# Editing an antibody Fv against Psb28

The target is the photosystem II reaction center Psb28 protein from Cyanobacteriota.

Target sequence: MTARIQLAIGIDEEASDVKITRSKDGDTSVAVFFFESPNCMTGPNAATNEILGMYMIDEEGEIITRNVNAKFINGKSAGIEAIHKINGQYEWERFLRFMNRYAEANGMSLNKA

Starting heavy chain (HC) and light chain (LC), each numbered sequentially: VH: QVQLVQSGAEVKKPGASVKVSCKASGYSFTSDTISWVRQAPGQGLEWMGVIDLLDFTNYAQKLQGRVTMTTDTSTSTAYMELRSLRSDDTAVYYCARALTPSYEVWGQGTTVTVSS VL: DIQMTQSPSSLSASVGDRVTITCRASEDIYKYVSWYQQKPGKAPKLLIYAADKLGTGVPSRFSGSGSGTDFTLTISSLQPEDFATYYCQQNNKGYTFGQGTKLEIK

The two are predicted to dock like this:
């Protein structure tokens, strides 16, 4: 099953940037996703699509964050930012499996910092 | 079939260092998280630390400052280095890798003996 | 660090018996517990992950339960090949093993 990200139900997105940080004690991590021109905002149904969060979907199921915000630079829309906080080693490893699958499916490299 | 093959047994003196290798062979598309676990003779399992595909590490508090875990992706090999060895570091050292949440592969173990 | 306390330390049972081993965490770890089987001279083998999910190729006589701080491994009908030492492991904040339970066949 292909790993994918959706901001609006049924509409696949390609992240423009993903930045991952992990606390020094290894207990918490934060992944910040940026979507410069999300498909859900530029497609034929842009005015009717509801952004419900960010859904990270693969063969193991869904990982969801509701922390999704519009980004503005100089008062002008610059895209969508989604923030996913991960607590504990088990959920971190689950997230890494998703990210590896997603990066492979989209021809991306995963980099620390 | 994925296998983890560890380097051979080591005999060390107190104060020395040891570096154990763990080479993956076979094919895998899942997790690259490598866990290191040791077991002293007649004792239980002791977790040492983990390293992931982004090279983030998480070490057992008791070993902080004495242990370093690294990977070499070009050779599919993980390394664990333990410094300032003591006699109570005598143990079998294992590496382990989760291929899926339900299935792990373990190395055969590396015996490290620390004696004067 | 999170401490994991296993009970009992050792246990003798007969083939066909139902065996229960418990593990208590020093703080709430939700369901982030694995159970391992280890035979002498061998690496551990995963039996249960996420408290109650069966590892690949593990016989259905093994089951796990629990959430929060109290966790249980059950073998519903003991077989001769189940003679081993069993460990719980929390995997929420680093990893911590319990001290082990040695299961001996009468």
């Amino acid at each position: 099953m292909t790993a994918r990200i959706q901001l609006a139900i049924g509409i696949d997105e390609e992240a423009s940037d993903v930045k991952i940080t992990r606390s020094k004690d290894g207990d918490t991590s934060v992944a910040v996703f940026f979507f410069e021109s999300p498909n859900c905002m530029t497609g034929p149904n842009a005015a009717t699509n509801e952004i419900l969060g960010m859904y990270m979907i693969d063969e193991e199921g869904e990982i969801i964050t509701r922390n999704v915000n519009a980004k503005f630079i100089n008062g002008k829309s610059a895209g969508i930012e989604a923030i996913h906080k991960i607590n504990g080693q088990y959920e971190w490893e689950r997230f890494l499996r998703f990210m590896n699958r997603y990066a492979e499916a989209n021809g991306m490299s995963l980099n620390k910092a | 079939q994925v296998q983890l093959v560890q380097s051979g047994a080591e005999v060390k003196k107190p104060g020395a260092s040891v570096k154990v290798s763990c080479k993956a062979s076979g094919y895998s598309f899942t997790s690259d998280t490598i866990s290191w676990v040791r077991q002293a003779p007649g004792q239980g399992l002791e977790w040492m630390g983990v390293i992931d595909l982004l090279d983030f590490t998480n070490y057992a508090q008791k070993l902080q400052g004495r242990v370093t875990m690294t990977t070499d992706t070009s050779t599919s090999t993980a390394y664990m280095e333990l410094r300032s060895l003591r006699s109570d570091d005598t143990a079998v050292y294992y590496c382990a890798r989760a291929l899926t949440p339900s299935y792990e592969v373990w190395g055969q173990g590396t015996t490290v003996t620390v004696s004067s | 660090d999170i401490q994991m306390t296993q009970s009992p330390s050792s246990l003798s049972a007969s083939v066909g018996d139902r065996v229960t081993i418990t593990c208590r965490a020093s703080e709430d770890i939700y369901k982030y517990v694995s159970w391992y089987q280890q035979k002498p001279g061998k690496a551990p083998k995963l039996l249960i992950y996420a408290a109650d999910k069966l590892g690949t190729g593990v016989p259905s006589r093994f089951s796990g339960s629990g959430s929060g701080t109290d966790f249980t491994l059950t073998i519903s009908s003991l077989q001769p090949e189940d003679f081993a030492t069993y460990y719980c492991q929390q995997n929420n904040k680093g990893y911590t093993f319990g001290q082990g339970t040695k299961l001996e066949i009468k």

All structures and effects on binding here are a prediction model's presumably reasonable guesses, not measurements.

## 1. LC Tyr30 to Ser

Q: LC Tyr30, in CDR-L1, has no lasting contact with the target. What happens with Ser?

A: Predicted binding is about the same. Ser makes no steady contact either, so the starting design remains the parent sequence.

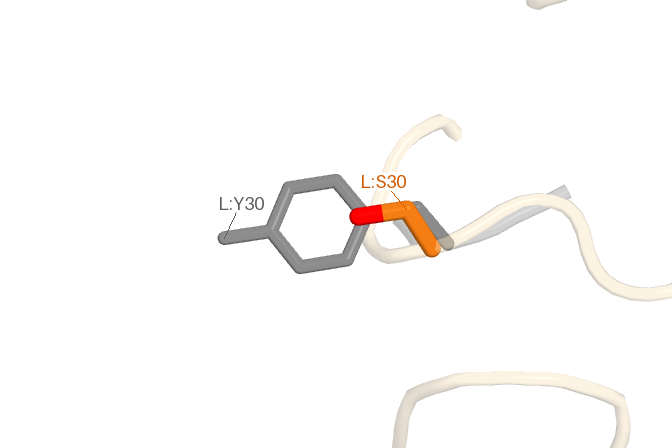
LC Tyr30 to Ser, with the old side chain gray and the new one orange; target residues, blue in other close-ups, are too distant to draw. In every panel, a dashed line is a polar contact in that particular model; some don't hold up in repeat predictions, and the text doesn't count them.

## 2. LC Tyr32 to Ile

Q: LC Tyr32, also in CDR-L1, rests against target Tyr90 and Glu91 and hydrogen-bonds to Glu91. How does Ile compare?

A: It is predicted to weaken binding and is dropped. Ile still meets Tyr90 but loses Glu91, which probably explains the cost.

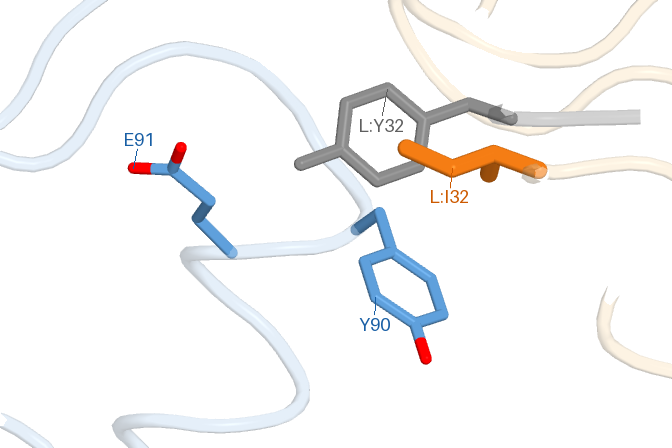
LC Tyr32 to Ile, beside target Tyr90 and Glu91.

## 3. LC Tyr95 to Lys

Q: In CDR-L3, LC Tyr95 touches target Gln89 and hydrogen-bonds to target Glu93. What does Lys do here?

A: The edit is predicted to strengthen binding, and this variant becomes the parent sequence. Lys forms a salt bridge with Glu93, while LC Asn91 settles against target Tyr90. A positive charge likely suits the glutamate better than a neutral hydroxyl does.

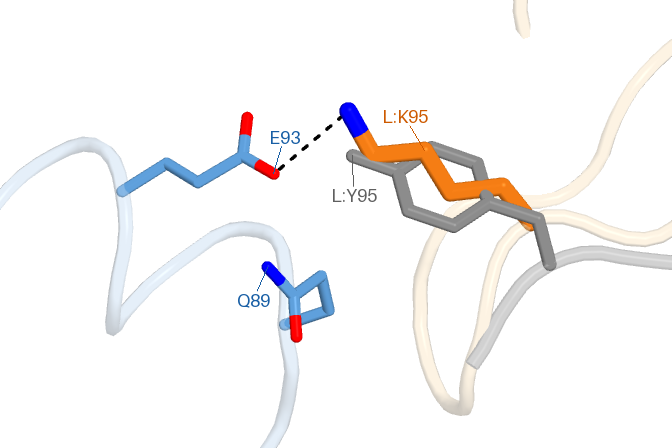
LC Tyr95 to Lys, with target Gln89 and Glu93.

## 4. HC Asp32 to Leu

Q: HC Asp32, in CDR-H1, has no steady target partner. What if it becomes hydrophobic Leu?

A: Predicted binding hardly moves, and Asp stays. Leu finds no partner either, and LC Asn91 loses its packing against target Tyr90 at no apparent cost.

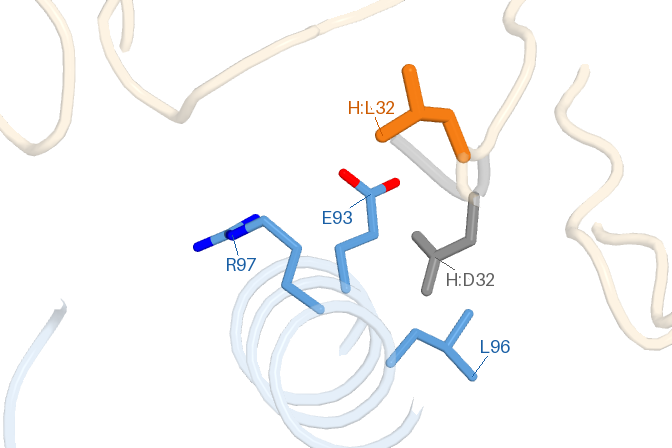
HC Asp32 to Leu, near target Glu93, Leu96 and Arg97.

## 5. HC Asp32 to Glu

Q: And if the unengaged HC Asp32 becomes Glu, a longer acid?

A: Little change in binding is predicted, so the parent sequence stands. The extra reach brings no lasting contact.

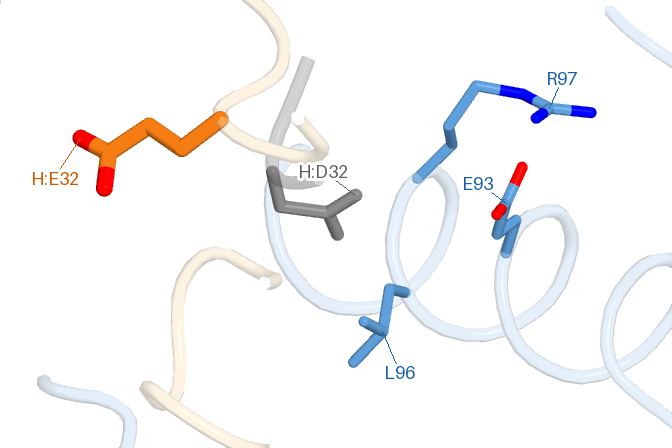
HC Asp32 to Glu, near target Glu93, Leu96 and Arg97.

## 6. HC Leu53 to Phe and LC Asn92 to Tyr

Q: HC Leu53, in CDR-H2, only grazes target Asn100 in this parent sequence. LC Asn92, in CDR-L3, shares a backbone hydrogen bond with target Gln89. What follows when they become Phe and Tyr?

A: Together they are predicted to strengthen binding, and both are carried forward. Phe lies against target Leu96, Asn100 and Leu110. Tyr keeps the backbone bond and adds contact with target Asn87 and Gly88, though HC Asp52 loses its packing against target Trp92. The rings plausibly bury more surface, but neither can be credited alone.

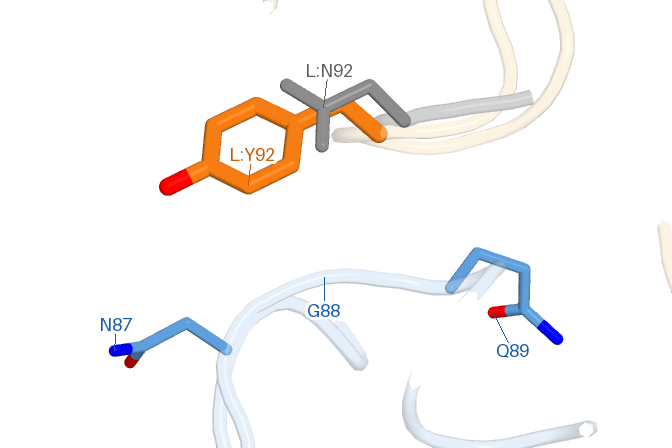
LC Asn92 to Tyr, with target Asn87, Gly88 and Gln89.

## 7. LC Tyr32 to Lys

Q: LC Tyr32 contacts target Tyr90 and hydrogen-bonds to the acidic Glu91. How does Lys fare?

A: Binding is predicted to weaken, so Tyr stays. Lys touches both residues and forms a salt bridge with Glu91, while LC Lys95 loses a contact with target Gln89. Charge pairing apparently cannot replace the aromatic ring.

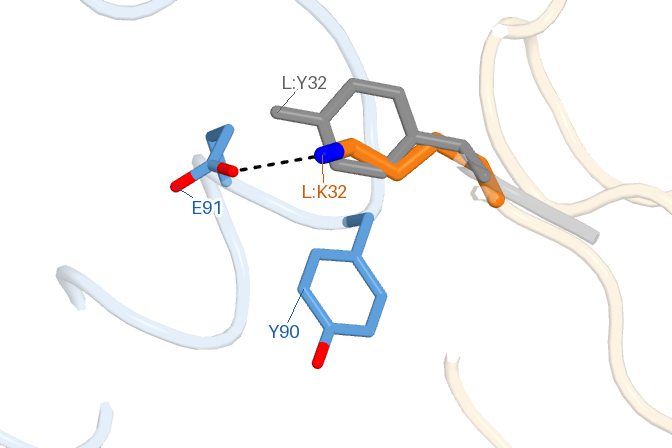
LC Tyr32 to Lys, beside target Tyr90 and Glu91.

## 8. LC Asn91 to Gln

Q: LC Asn91, in CDR-L3, leans on target Tyr90, and their backbones share a hydrogen bond. Does lengthening it to Gln matter?

A: Predicted binding stays level, and the edit is not kept. Gln preserves both interactions, presumably because a backbone bond depends little on the side chain.

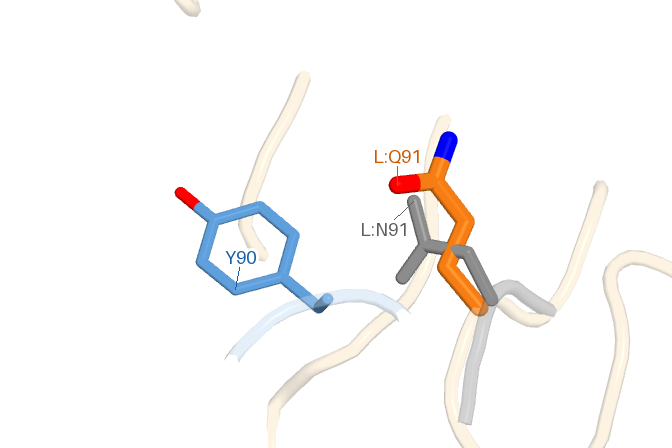
LC Asn91 to Gln, with target Tyr90.

## 9. LC Tyr32 to Val

Q: What about Val in place of LC Tyr32, against target Tyr90 and Glu91?

A: This variant is predicted to weaken binding and is set aside. Val reaches only Tyr90, and LC Tyr92 and Lys95 slip from target Gly88 and Gln89, respectively. Like Ile, Val seems too short and nonpolar to engage Glu91.

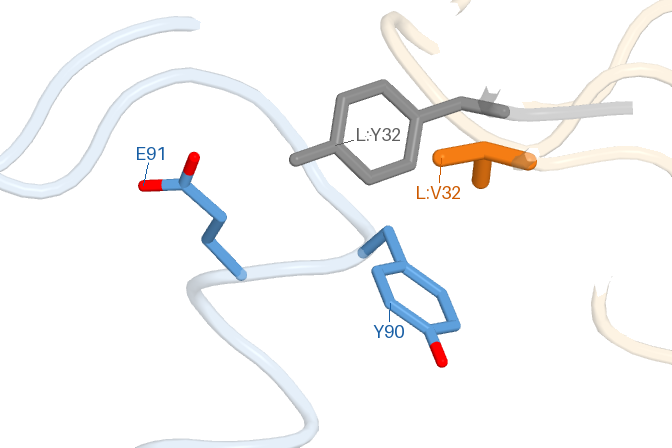
LC Tyr32 to Val, beside target Tyr90 and Glu91.

## 10. HC Pro101 to Ala

Q: HC Pro101, in CDR-H3, sits against target Glu60 and Arg97. What does Ala change?

A: Ala is predicted to strengthen binding and joins the parent sequence. Its backbone hydrogen-bonds to Glu60, which HC Thr100 now touches too. New hydrogen bonds link the HC Leu99 backbone to target Arg101 and HC Thr30 to target Asn100, while HC Leu54 leaves target Leu96. Proline is rigid and lacks a backbone NH, so replacing it probably supplies a donor and lets the loop resettle.

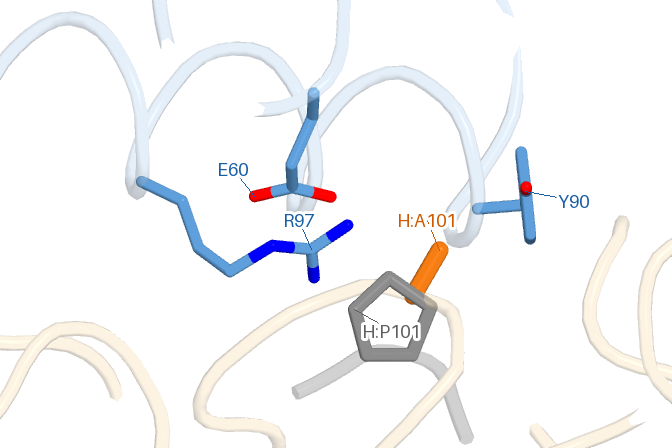
HC Pro101 to Ala, with target Glu60, Tyr90 and Arg97.

## 11. HC Asp52 to Lys and LC Tyr32 to Asp

Q: HC Asp52, in CDR-H2, hydrogen-bonds to target Trp92 and touches Leu96, while LC Tyr32 holds target Tyr90 and Glu91. What if they become Lys and Asp?

A: The pair is predicted to weaken binding greatly and is discarded. No reliable pose emerges, so new contacts are unknown. Lys cannot accept a hydrogen bond from Trp92, and Asp may repel Glu91; either could contribute.

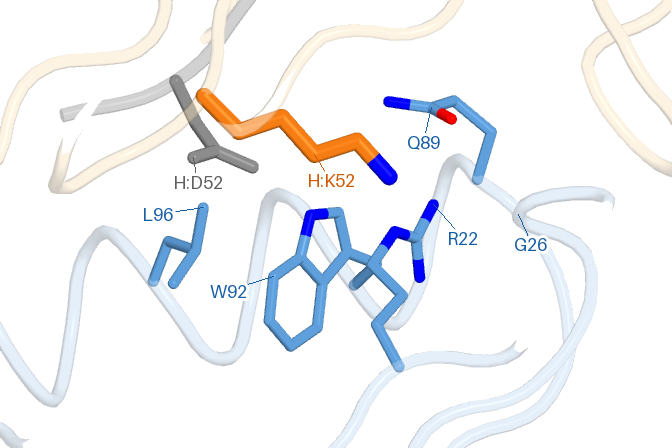
HC Asp52 to Lys, laid onto the parent sequence's pose near target Arg22, Trp92 and Leu96.

## 12. HC Ala98 to Leu

Q: HC Ala98, in CDR-H3, just brushes target Arg97. What comes of the larger Leu?

A: Binding is expected to be much the same, and Ala remains. Leu only skims target Glu93 and Arg97, perhaps too lightly to matter. HC Leu54 gains contact with target Asn111, while HC Thr30 loses its bond to target Asn100.

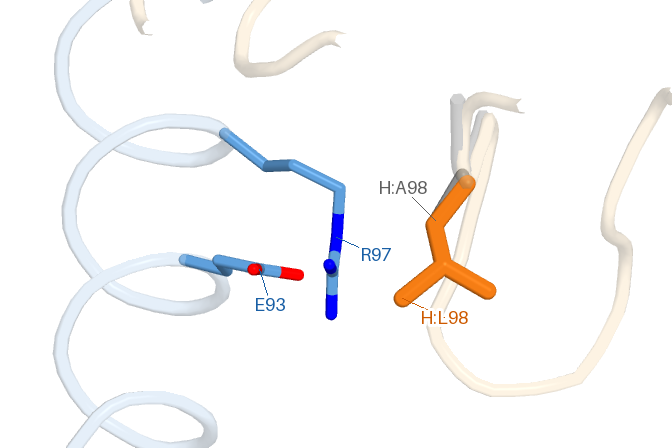
HC Ala98 to Leu, near target Glu93 and Arg97.

## 13. HC Phe53 to Tyr and HC Ala101 to Asn

Q: HC Phe53 covers target Leu96, Asn100 and Leu110, and the HC Ala101 backbone bonds to target Glu60. How do the more polar Tyr and Asn compare?

A: They are predicted to weaken binding, and neither is kept. Tyr hydrogen-bonds to the backbone of Leu96 and Asn100 but loses Leu110. Asn keeps the backbone bond and adds hydrogen bonds to target Glu60, Tyr90 and Arg97. Meanwhile, HC Thr30 and Thr100 lose their target contacts. The new bonds may not repay the cost of burying polar groups, though the edits' effects cannot be separated.

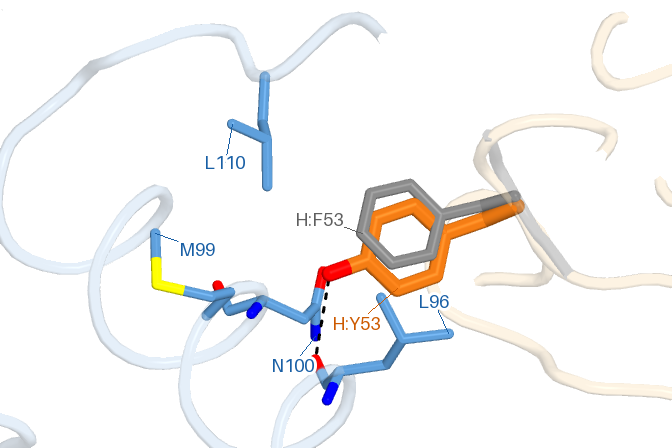
HC Phe53 to Tyr, with target Leu96, Met99, Asn100 and Leu110.

## 14. HC Thr33 to Ile and HC Ala101 to Phe

Q: HC Thr33, in CDR-H1, touches target Glu93, and HC Ala101 bonds to target Glu60. What do the bulkier Ile and Phe bring?

A: Predicted binding weakens, leaving the parent sequence unchanged. Both interactions survive, Ile also reaches target Leu96, and Phe presses against Glu60. These contacts do not explain the decline.

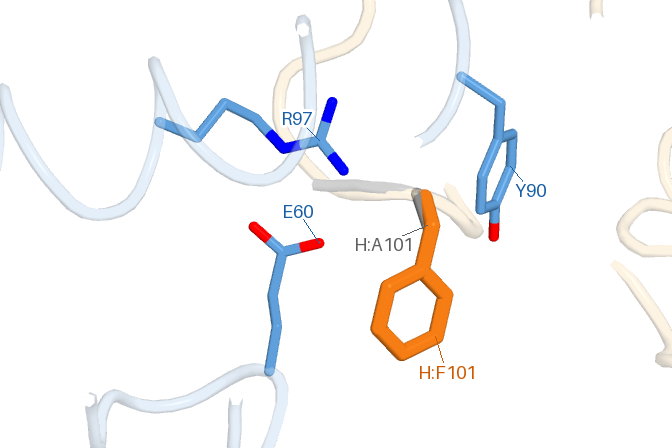
HC Ala101 to Phe, with target Glu60, Tyr90 and Arg97.

## 15. HC Asp52 to Val and LC Tyr92 to Thr

Q: HC Asp52 engages target Trp92 and Leu96, while LC Tyr92 meets target Gly88 and the Gln89 backbone. What happens with Val and Thr?

A: Binding is predicted to weaken sharply, and the variant is dropped. It has no dependable pose. Losing the Trp92 hydrogen bond, the Tyr ring or both may be responsible.

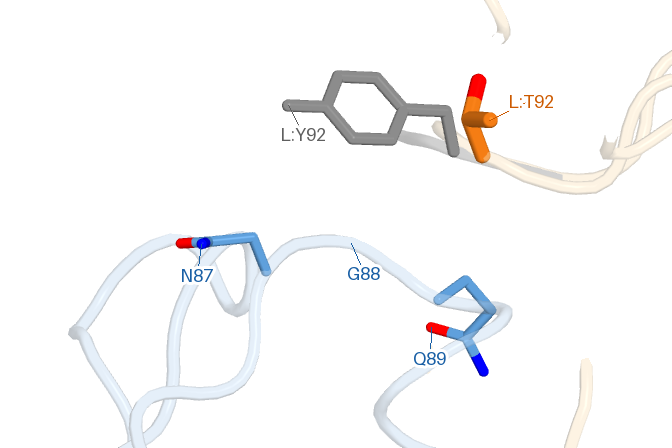
LC Tyr92 to Thr, near target Asn87, Gly88 and Gln89.

## 16. HC Phe56 to Asp and LC Tyr32 to Leu

Q: HC Phe56, in CDR-H2, nestles against target Arg22, Trp92 and Lys112, and LC Tyr32 against target Tyr90 and Glu91. How do Asp and Leu fare?

A: A large weakening of binding is predicted, so neither is adopted. The variant cannot be placed with confidence. Removing an aromatic contact from each chain probably costs too much packing, though each edit's share is unknown.

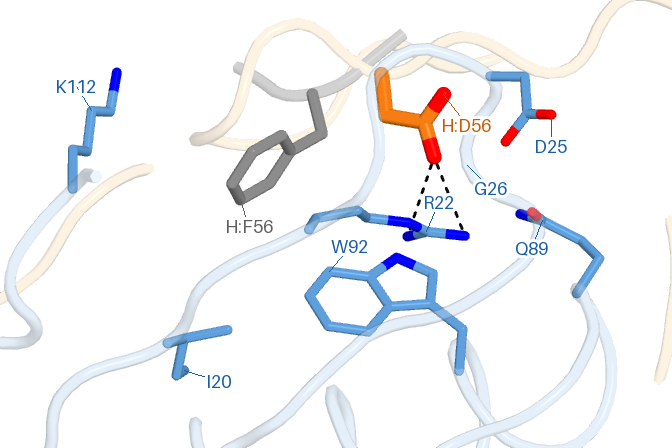
HC Phe56 to Asp, near target Arg22, Trp92 and Lys112.

## 17. HC Asp32 to Leu

Q: In the current parent sequence, HC Asp32 lies against target Arg97. What does Leu do in this setting?

A: It is predicted to weaken binding greatly, and Asp is retained. Leu makes no steady contact. The same edit is neutral in variant 4, where Asp has no partner, so the intervening edits have likely brought the acid to where Arg97's positive charge matters.

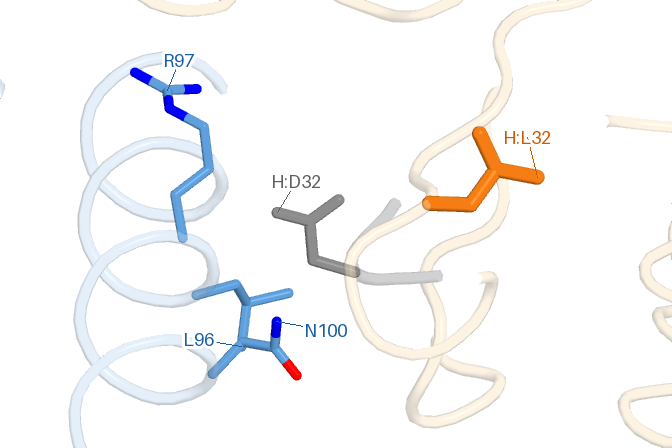
HC Asp32 to Leu, near target Leu96, Arg97 and Asn100.

## What the predictions favor

The best design is variant 10, carrying HC Leu53 to Phe, HC Pro101 to Ala, LC Asn92 to Tyr and LC Tyr95 to Lys. Its interface is confidently modelled, and its predicted binding is far stronger than at the start.

Final sequence: VH: QVQLVQSGAEVKKPGASVKVSCKASGYSFTSDTISWVRQAPGQGLEWMGVIDFLDFTNYAQKLQGRVTMTTDTSTSTAYMELRSLRSDDTAVYYCARALTASYEVWGQGTTVTVSS VL: DIQMTQSPSSLSASVGDRVTITCRASEDIYKYVSWYQQKPGKAPKLLIYAADKLGTGVPSRFSGSGSGTDFTLTISSLQPEDFATYYCQQNYKGKTFGQGTKLEIK

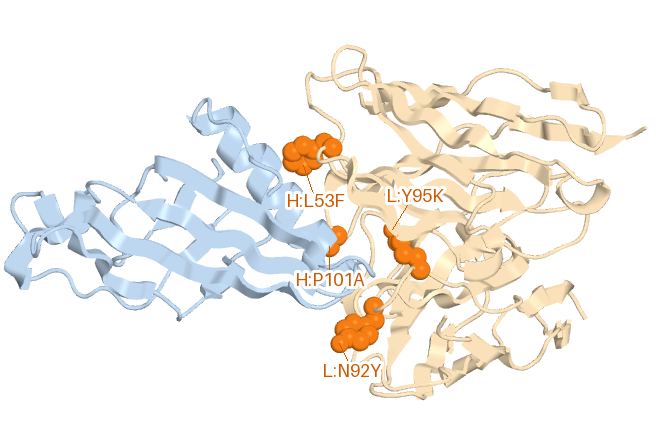
The final complex, with the target pale blue, the binder pale orange and the changed side chains as orange spheres.

The interface centers on the target helix running from Gln89 through Arg101. On the light chain, the predictions favor aromatic, hydrogen-bonding LC Tyr32 against target Tyr90 and Glu91, and positive LC Lys95 opposite target Glu93. The rings of LC Tyr92 and HC Phe53 are favored as a pair.

On the heavy chain, they favor Asp32 beside target Arg97, and a small residue with a free backbone NH at HC 101, facing target Glu60. HC Asp52 and Phe56 seem worth keeping around target Trp92, although that evidence comes only from paired edits.

The predictions argue against replacing LC Tyr32 with aliphatic or charged residues, making HC 32 hydrophobic once it meets target Arg97, and adding bulk or polar groups merely to collect contacts.